The starting design is a 118-residue nanobody against a type II toxin-antitoxin system RelE/ParE family toxin from Flexithrix dorotheae.

Target sequence: MELYQVIFSHKAFEDVQEAVEWYEEQKQGLGIEFTLKLEEAKVLLESNPELYRKVEAEIRKMSLKKFPYALFYEIDEPAREVGIIAVLHHKRGPEVFKKRLKLE

Starting design: QVQLVETGGGLVQAGGSLRLSCATSGFIFELFNMGWYRQAPGKERELVASISRSGRTNYADSVKGRFTISRDNAKNTISLEMNSLKPDDTAVYYCNIVLRNSGGLDNWGQGTQVTVSS

Computed backbone of the complex, before any changes:
């Protein structure tokens, strides 16, 4: 079975960096756990990105295990790519996500 | 689990060269800035070179012009080319993610010993 290629947008990269830095400031080693759960999520999206429901138009949301963060993504079926648009804390995710999509 | 494996250290005469390598696993390598740290006996670990995910580099003044950091996102590795080595470069060298405060994640490899004889 051919896997999807998961691609993080520039803003999604910034989201990940900010989250890892924040968790590491809270407790040494917590940023490590965040990166492990993010890698697990990436693996799941590589094989079964359609398992998670759409939350706005074609954008889907996958909650991260153990952390109150979610990945927001879209699937490009012709290219077999999963584009990660955002990696956001659930309290701020809807507003930031909509702004990035200019759907306000 | 996050793994960081440093190799390439050794004993070299002053003025010599070494190339260090760091193999990583357990995280999405291309998302992070990476760096080389070193720790000499009795001193604190210090960041000596860093490379951003986009390839921008930064160096401590003590190694600027002599050391070159590079990364290979396809192999999840970083390297440190060390030229014109001095006895003061003697240390255990470690790789890690570089956070905003120049600290690494609290998960360090064994490091690789570099010893520069005069």

Numbering is sequential along each chain, not by an antibody scheme. All structures and binding effects here are computed, not measured.

The binder sits on a mostly helical surface. In CDR1, I28, L31 and F32 cover a largely hydrophobic patch that includes target F8, F13, V16, V20 and L38, while the backbone of F27 hydrogen-bonds to target E39. R53 of CDR2 rests on target F13, and framework V2 on target L36. In CDR3, R100 pairs with target E21, L99 and L105 lie against target E24, and D106 touches target Q28. Each variant is built on and compared with the template, the best design up to that point.

## Variant 1: positions 100 and 105

With R to S at position 100 and L to G at position 105, predicted recognition of the target is far poorer. No reliable binding pose emerges. Serine cannot make arginine's salt bridge to target E21, and glycine has no side chain to cover target E24 and I32 as leucine does. Either loss could be responsible.

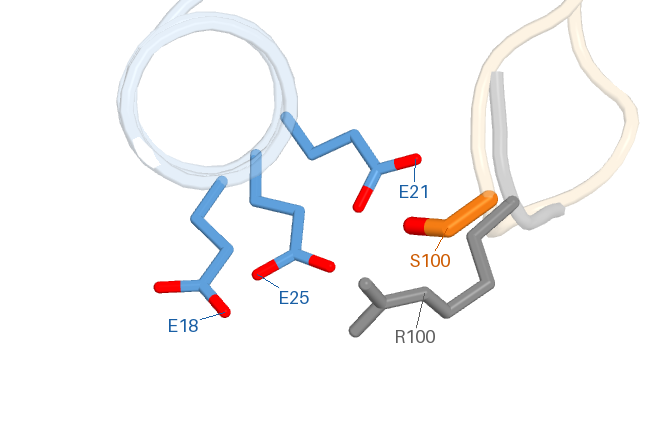
R to S at position 100, laid onto the template's pose near target E18, E21 and E25, with the old side chain gray, the new one orange and target residues blue. Throughout, dashed lines are the polar contacts of just the one model drawn; some don't hold up in repeat predictions, and the text doesn't count them.

## Variant 2: positions 32 and 106

F to R at position 32 and D to L at position 106 leave the binder's modelled hold much looser, with no dependable placement. Binder F32 lies on target V16, V20 and T35, a mostly nonpolar site that probably suits a charge poorly. The second edit changes the residue touching target Q28, and its share is unknown.

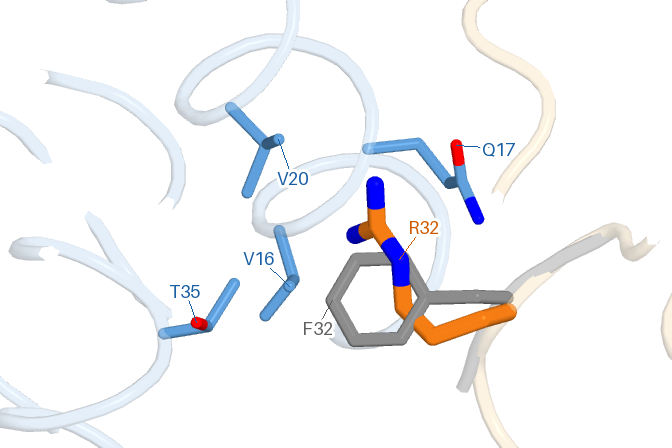
F to R at position 32, laid onto the template's pose beside target V16, Q17, V20 and T35.

## Variant 3: positions 32 and 105

The computed binding call for F to R at position 32 with L to W at position 105 is a large loss. The pose is again uncertain. The recurring arginine is a suspect, but tryptophan may also be too bulky for leucine's place against target E24 and I32.

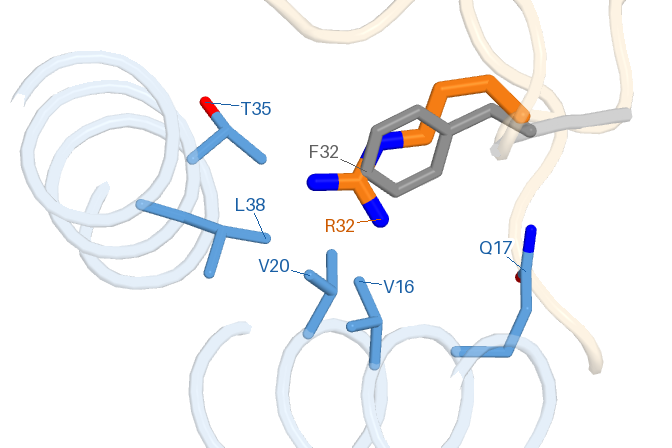
F to R at position 32, overlaid on the template's pose among target V16, V20, T35 and L38.

## Variant 4: positions 103 and 106

Adding G to R at position 103 and D to G at position 106 should make binding tighter, by the prediction. Position 106 trades its contact with target Q28 for a backbone hydrogen bond to target E24, and binder F32 gains contact with target Q17. Removing an acidic side chain may help CDR3 settle against an acidic helix. R103, like the glycine before it, has no stable partner here, though its charge could contribute. Both edits enter the template.

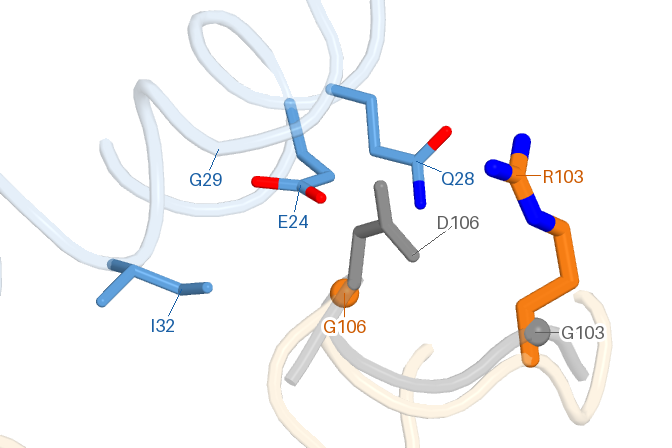
D to G at position 106 and G to R at position 103, with target E24, Q28, G29 and I32.

## Variant 5: positions 100 and 105

The variant with R to P at position 100 and L to I at position 105 is predicted to bind far worse. Proline still touches target E21 but loses the salt bridge and the backbone hydrogen bond, which it has no amide hydrogen to donate. Isoleucine keeps target E24 and I32 but not leucine's contact with target G31. Proline looks the likelier cause, although the edits are not separated.

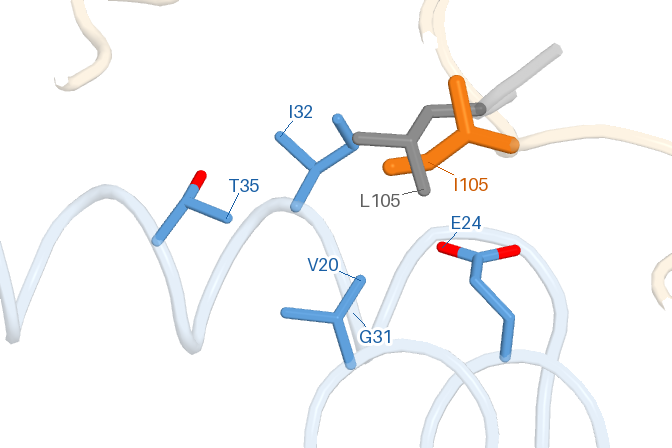
L to I at position 105, with target V20, E24, G31, I32 and T35.

## Variant 6: positions 30 and 31

According to the prediction, E to S at position 30 and L to I at position 31 make the binder worse at holding the target. Binder E30 only grazes target K42, and serine has no lasting contact. Isoleucine still meets target F8, F13 and V16, but the backbone hydrogen bond from position 31 to target Q17 disappears, as does binder F32's contact there. The earlier branch in isoleucine may shift CDR1, or the lost charge may matter.

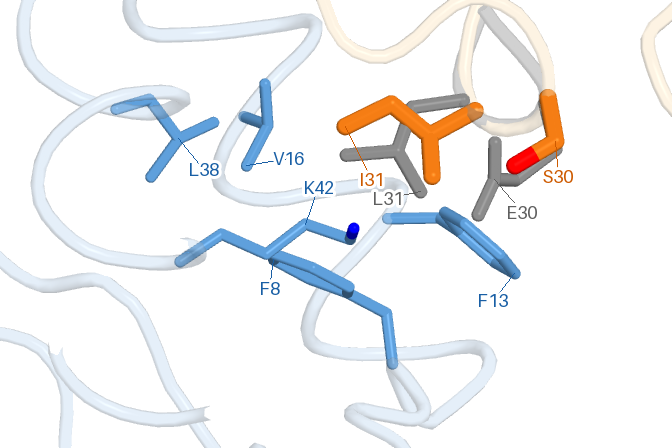
L to I at position 31 and E to S at position 30, with target F8, F13, V16 and K42.

## Variant 7: positions 27 and 99

With F to M at position 27 and L to H at position 99, modelled recognition is far poorer. The binder finds no convincing pose. F27 bonds to target E39 through its backbone, so its ring may serve to support CDR1. L99 lies along target E21 and E24, where a more polar, rigid histidine may fit less well.

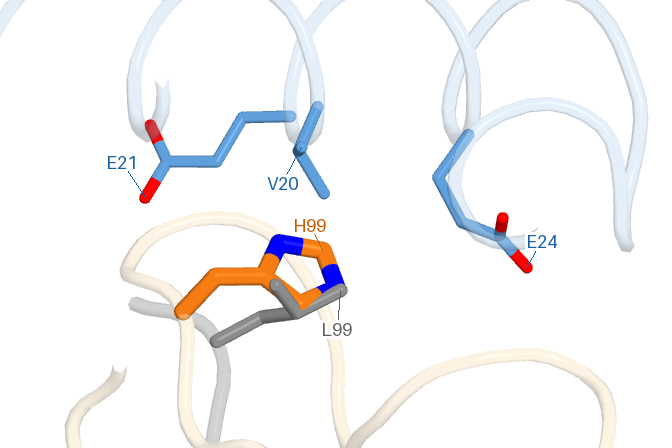
L to H at position 99, laid onto the template's pose by target V20, E21 and E24.

## Variant 8: positions 101 and 105

N to G at position 101 and L to V at position 105 leave the predicted hold tighter. Position 101 has no consistent target contact before or after. Valine keeps target E24 and I32 while giving up G31, and binder F32 loses target Q17. These contacts do not explain the gain, which may come from an easier CDR3 conformation. Both edits are carried forward.

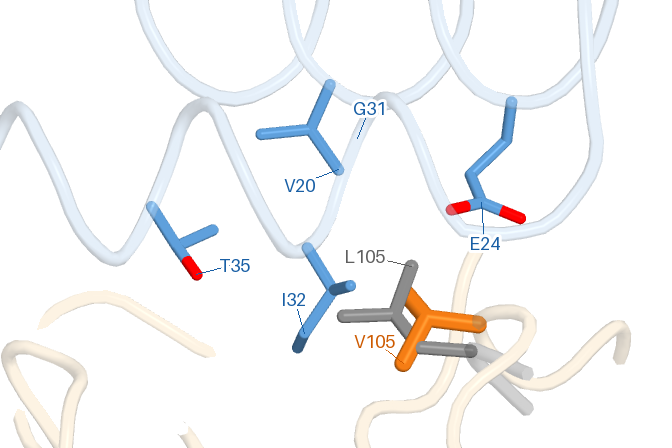
L to V at position 105, with target V20, E24, G31, I32 and T35.

## Variant 9: position 106

The predicted binding call for G to Y at position 106 is a loss. Tyrosine keeps the backbone hydrogen bond to target E24 and reaches target Q28. Binder R100 gains a salt bridge to target E25, while binder F27 loses contact with target T35. The added contacts bring no net benefit, perhaps because the loop sits better with glycine's small size and flexibility.

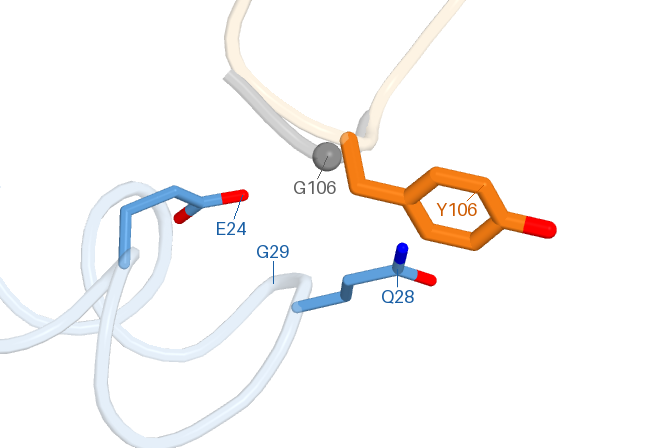
G to Y at position 106, with target E24, Q28 and G29.

## Variant 10: position 105

Adding V to T at position 105 is expected to make binding little different. Threonine retains target I32 but not E24, and the backbone hydrogen bonds from binder G26 and F27 to target E39 drop out. Its valine-like shape may be why it is tolerated. The template keeps valine.

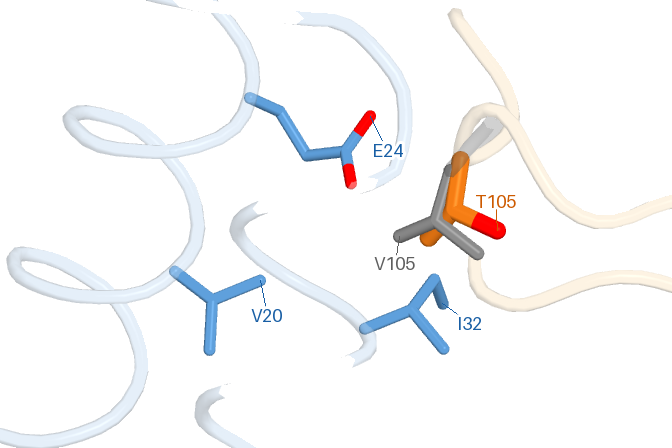
V to T at position 105, with target V20, E24 and I32.

## Variant 11: position 107

The variant with N to H at position 107 is predicted to bind the target better. Both side chains lie against target I32, so no new partner accounts for the gain. The histidine ring may cover that hydrophobic residue better than a small amide does. H107 joins the template.

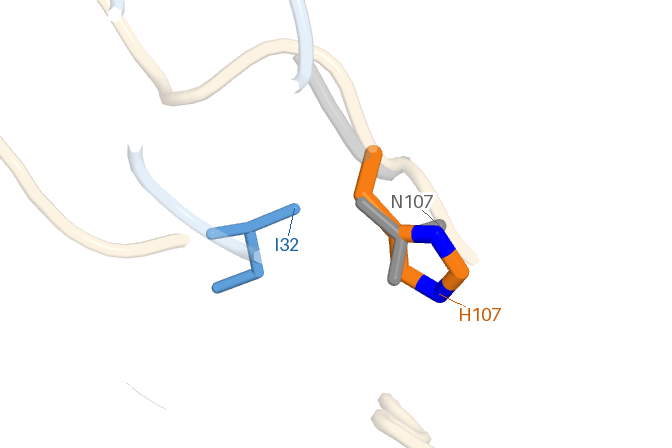
N to H at position 107, beside target I32.

## Variant 12: position 100

By the prediction, R to T at position 100 leaves the binder about as good at holding the target. The template's salt bridges from R100 to target E21 and E25 vanish, but threonine keeps the backbone hydrogen bond to E21 and adds one from its hydroxyl. The charge thus seems dispensable here, and the backbone bond that proline loses may matter more. Arginine stays.

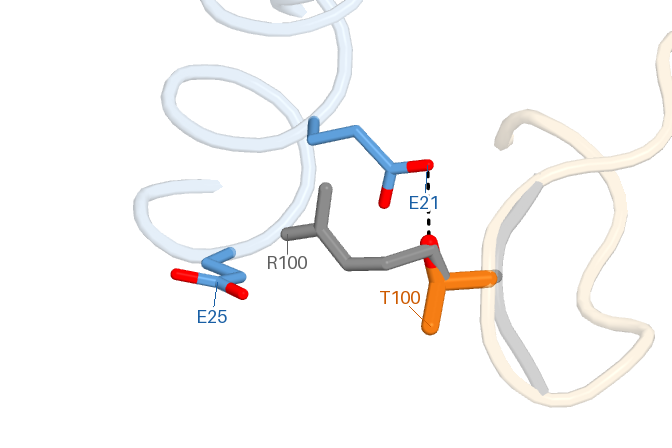
R to T at position 100, with target E21 and E25.

## Variant 13: position 106

With D restored by the edit G to D at position 106, computed recognition is poorer. Aspartate keeps the backbone hydrogen bond to target E24 and regains target Q28, so that bond alone cannot explain glycine's advantage. Charge repulsion may contribute, but neutral tyrosine also does worse, which suggests the site prefers no side chain.

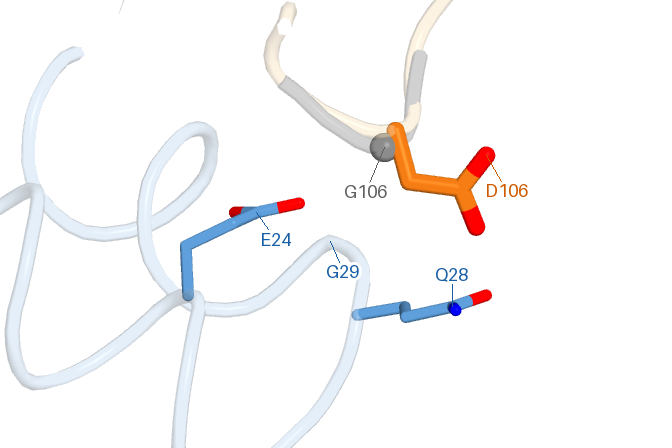
G to D at position 106, with target E24, Q28 and G29.

## Variant 14: positions 32 and 100

F to Y at position 32 and R to S at position 100 leave the modelled hold looser. Tyrosine keeps target V16 and T35 but loses V20. Serine gives up the salt bridges and hydrogen-bonds to target E21 much as the tolerated threonine does. Suspicion therefore falls on tyrosine's hydroxyl in a nonpolar site, though neither edit is tested alone.

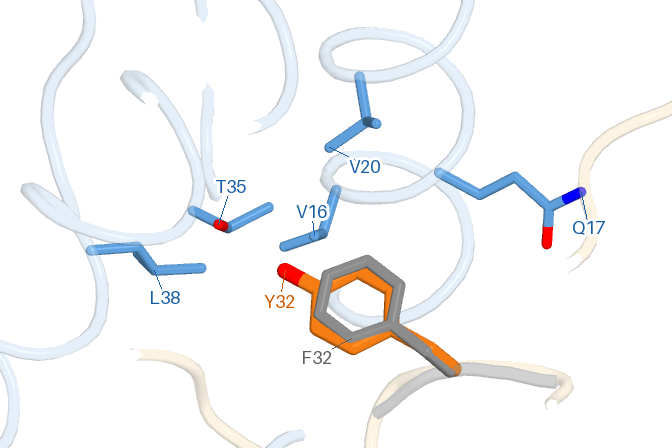
F to Y at position 32, with target V16, Q17, V20, T35 and L38.

## Variant 15: positions 53 and 105

The computed call for R to I at position 53 with V to E at position 105 is a large loss. No trustworthy pose remains. Isoleucine may lack arginine's reach to target F13, and glutamate would put a negative charge by target E24 and I32, where valine makes nonpolar contact. Either could unseat the binder.

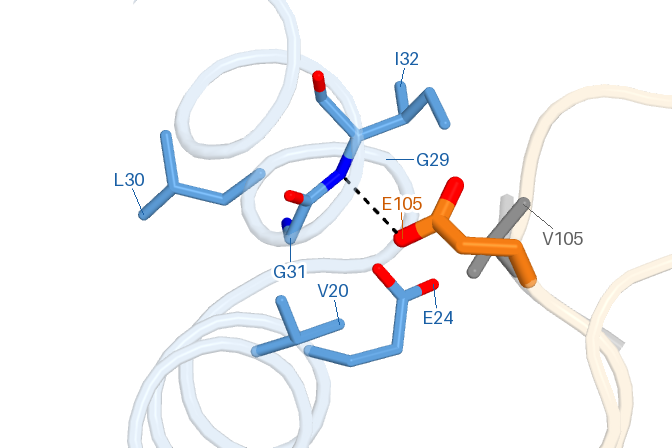
V to E at position 105, laid onto the template's pose near target V20, E24, G31 and I32.

## Variant 16: positions 99 and 103

Adding L to T at position 99 and R to G at position 103 is expected to make binding much weaker. The shorter threonine keeps target E21 but loses E24. In this template R103 forms a salt bridge with target E21, and glycine offers nothing in its place. Both edits thin the contact with the acidic helix, and their shares cannot be told apart.

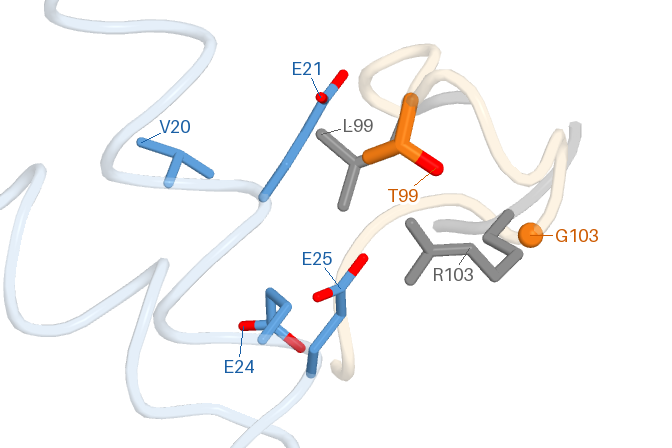
L to T at position 99 and R to G at position 103, with target V20, E21, E24 and E25.

## Variant 17: position 31

The variant with L to P at position 31 is predicted to bind worse. Proline keeps target F13 and makes a backbone hydrogen bond to target Q17, but leaves target F8 and V16. New contacts from binder F27 to target I32 and binder E30 to target F13 do not compensate. Leucine's length and shape appear to suit this patch.

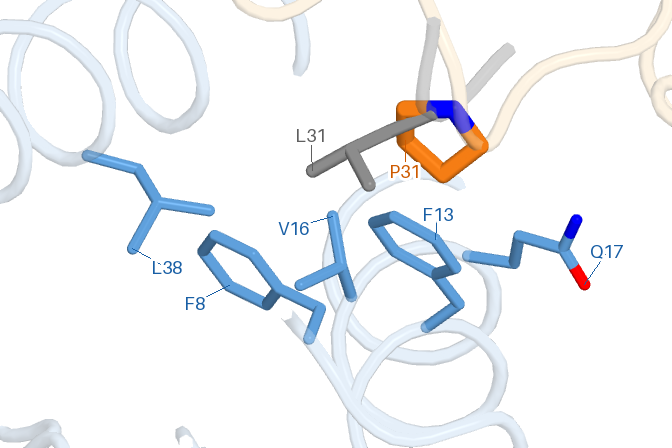
L to P at position 31, with target F8, F13, V16, Q17 and L38.

## Variant 18: positions 27 and 105

According to the prediction, F to M at position 27 and V to Y at position 105 make the binder far worse at holding the target. Its placement is unresolved. Tyrosine may crowd valine's site by target E24 and I32. Methionine may also disturb the CDR1 backbone that meets target E39, and both variants carrying it fare badly.

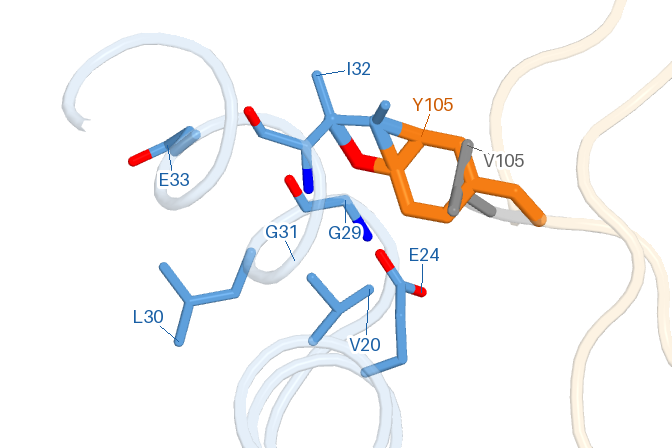
V to Y at position 105, overlaid on the template's pose near target V20, E24, G31 and I32.

## The final design

The best design is variant 11, with a confidently modelled interface and far better predicted binding than the start. Its edits all lie in CDR3: N to G at position 101, G to R at position 103, L to V at position 105, D to G at position 106 and N to H at position 107.

Final sequence: QVQLVETGGGLVQAGGSLRLSCATSGFIFELFNMGWYRQAPGKERELVASISRSGRTNYADSVKGRFTISRDNAKNTISLEMNSLKPDDTAVYYCNIVLRGSRGVGHWGQGTQVTVSS

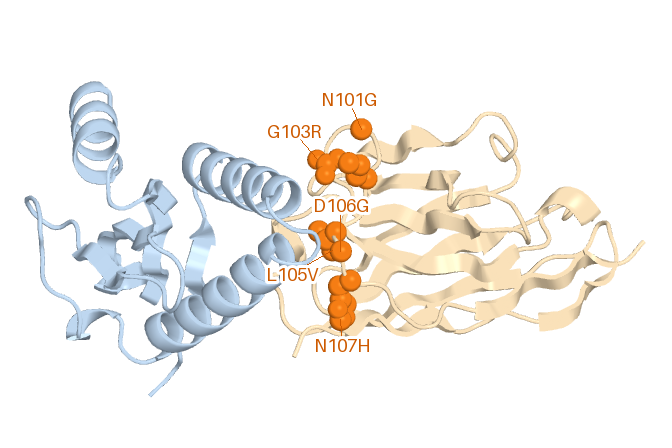
The final complex, with the target pale blue, the binder pale orange and the side chains that differ from the start as orange spheres.

The predictions favor a hydrophobic CDR1. Binder L31 covers target F8, F13 and V16, and binder F32 covers target V16, V20 and T35. Binder I28, never edited, lies against target F8, L38, E39 and K42. F27 and R53 are worth keeping, though they are only ever changed alongside other residues.

Along the acidic helix, the predictions favor leucine at binder position 99, a backbone hydrogen bond from position 100 to target E21 with either arginine or threonine, and arginine at 103. Near target E24 and I32 they favor a compact valine or threonine at 105, glycine at 106 and histidine at 107.

The clearest things to avoid, on these predictions, are proline at binder position 31 and tyrosine or aspartate at 106. Paired edits also caution against polar or charged groups at 32, polar replacements at 99, proline at 100, and aromatic, acidic or absent side chains at 105.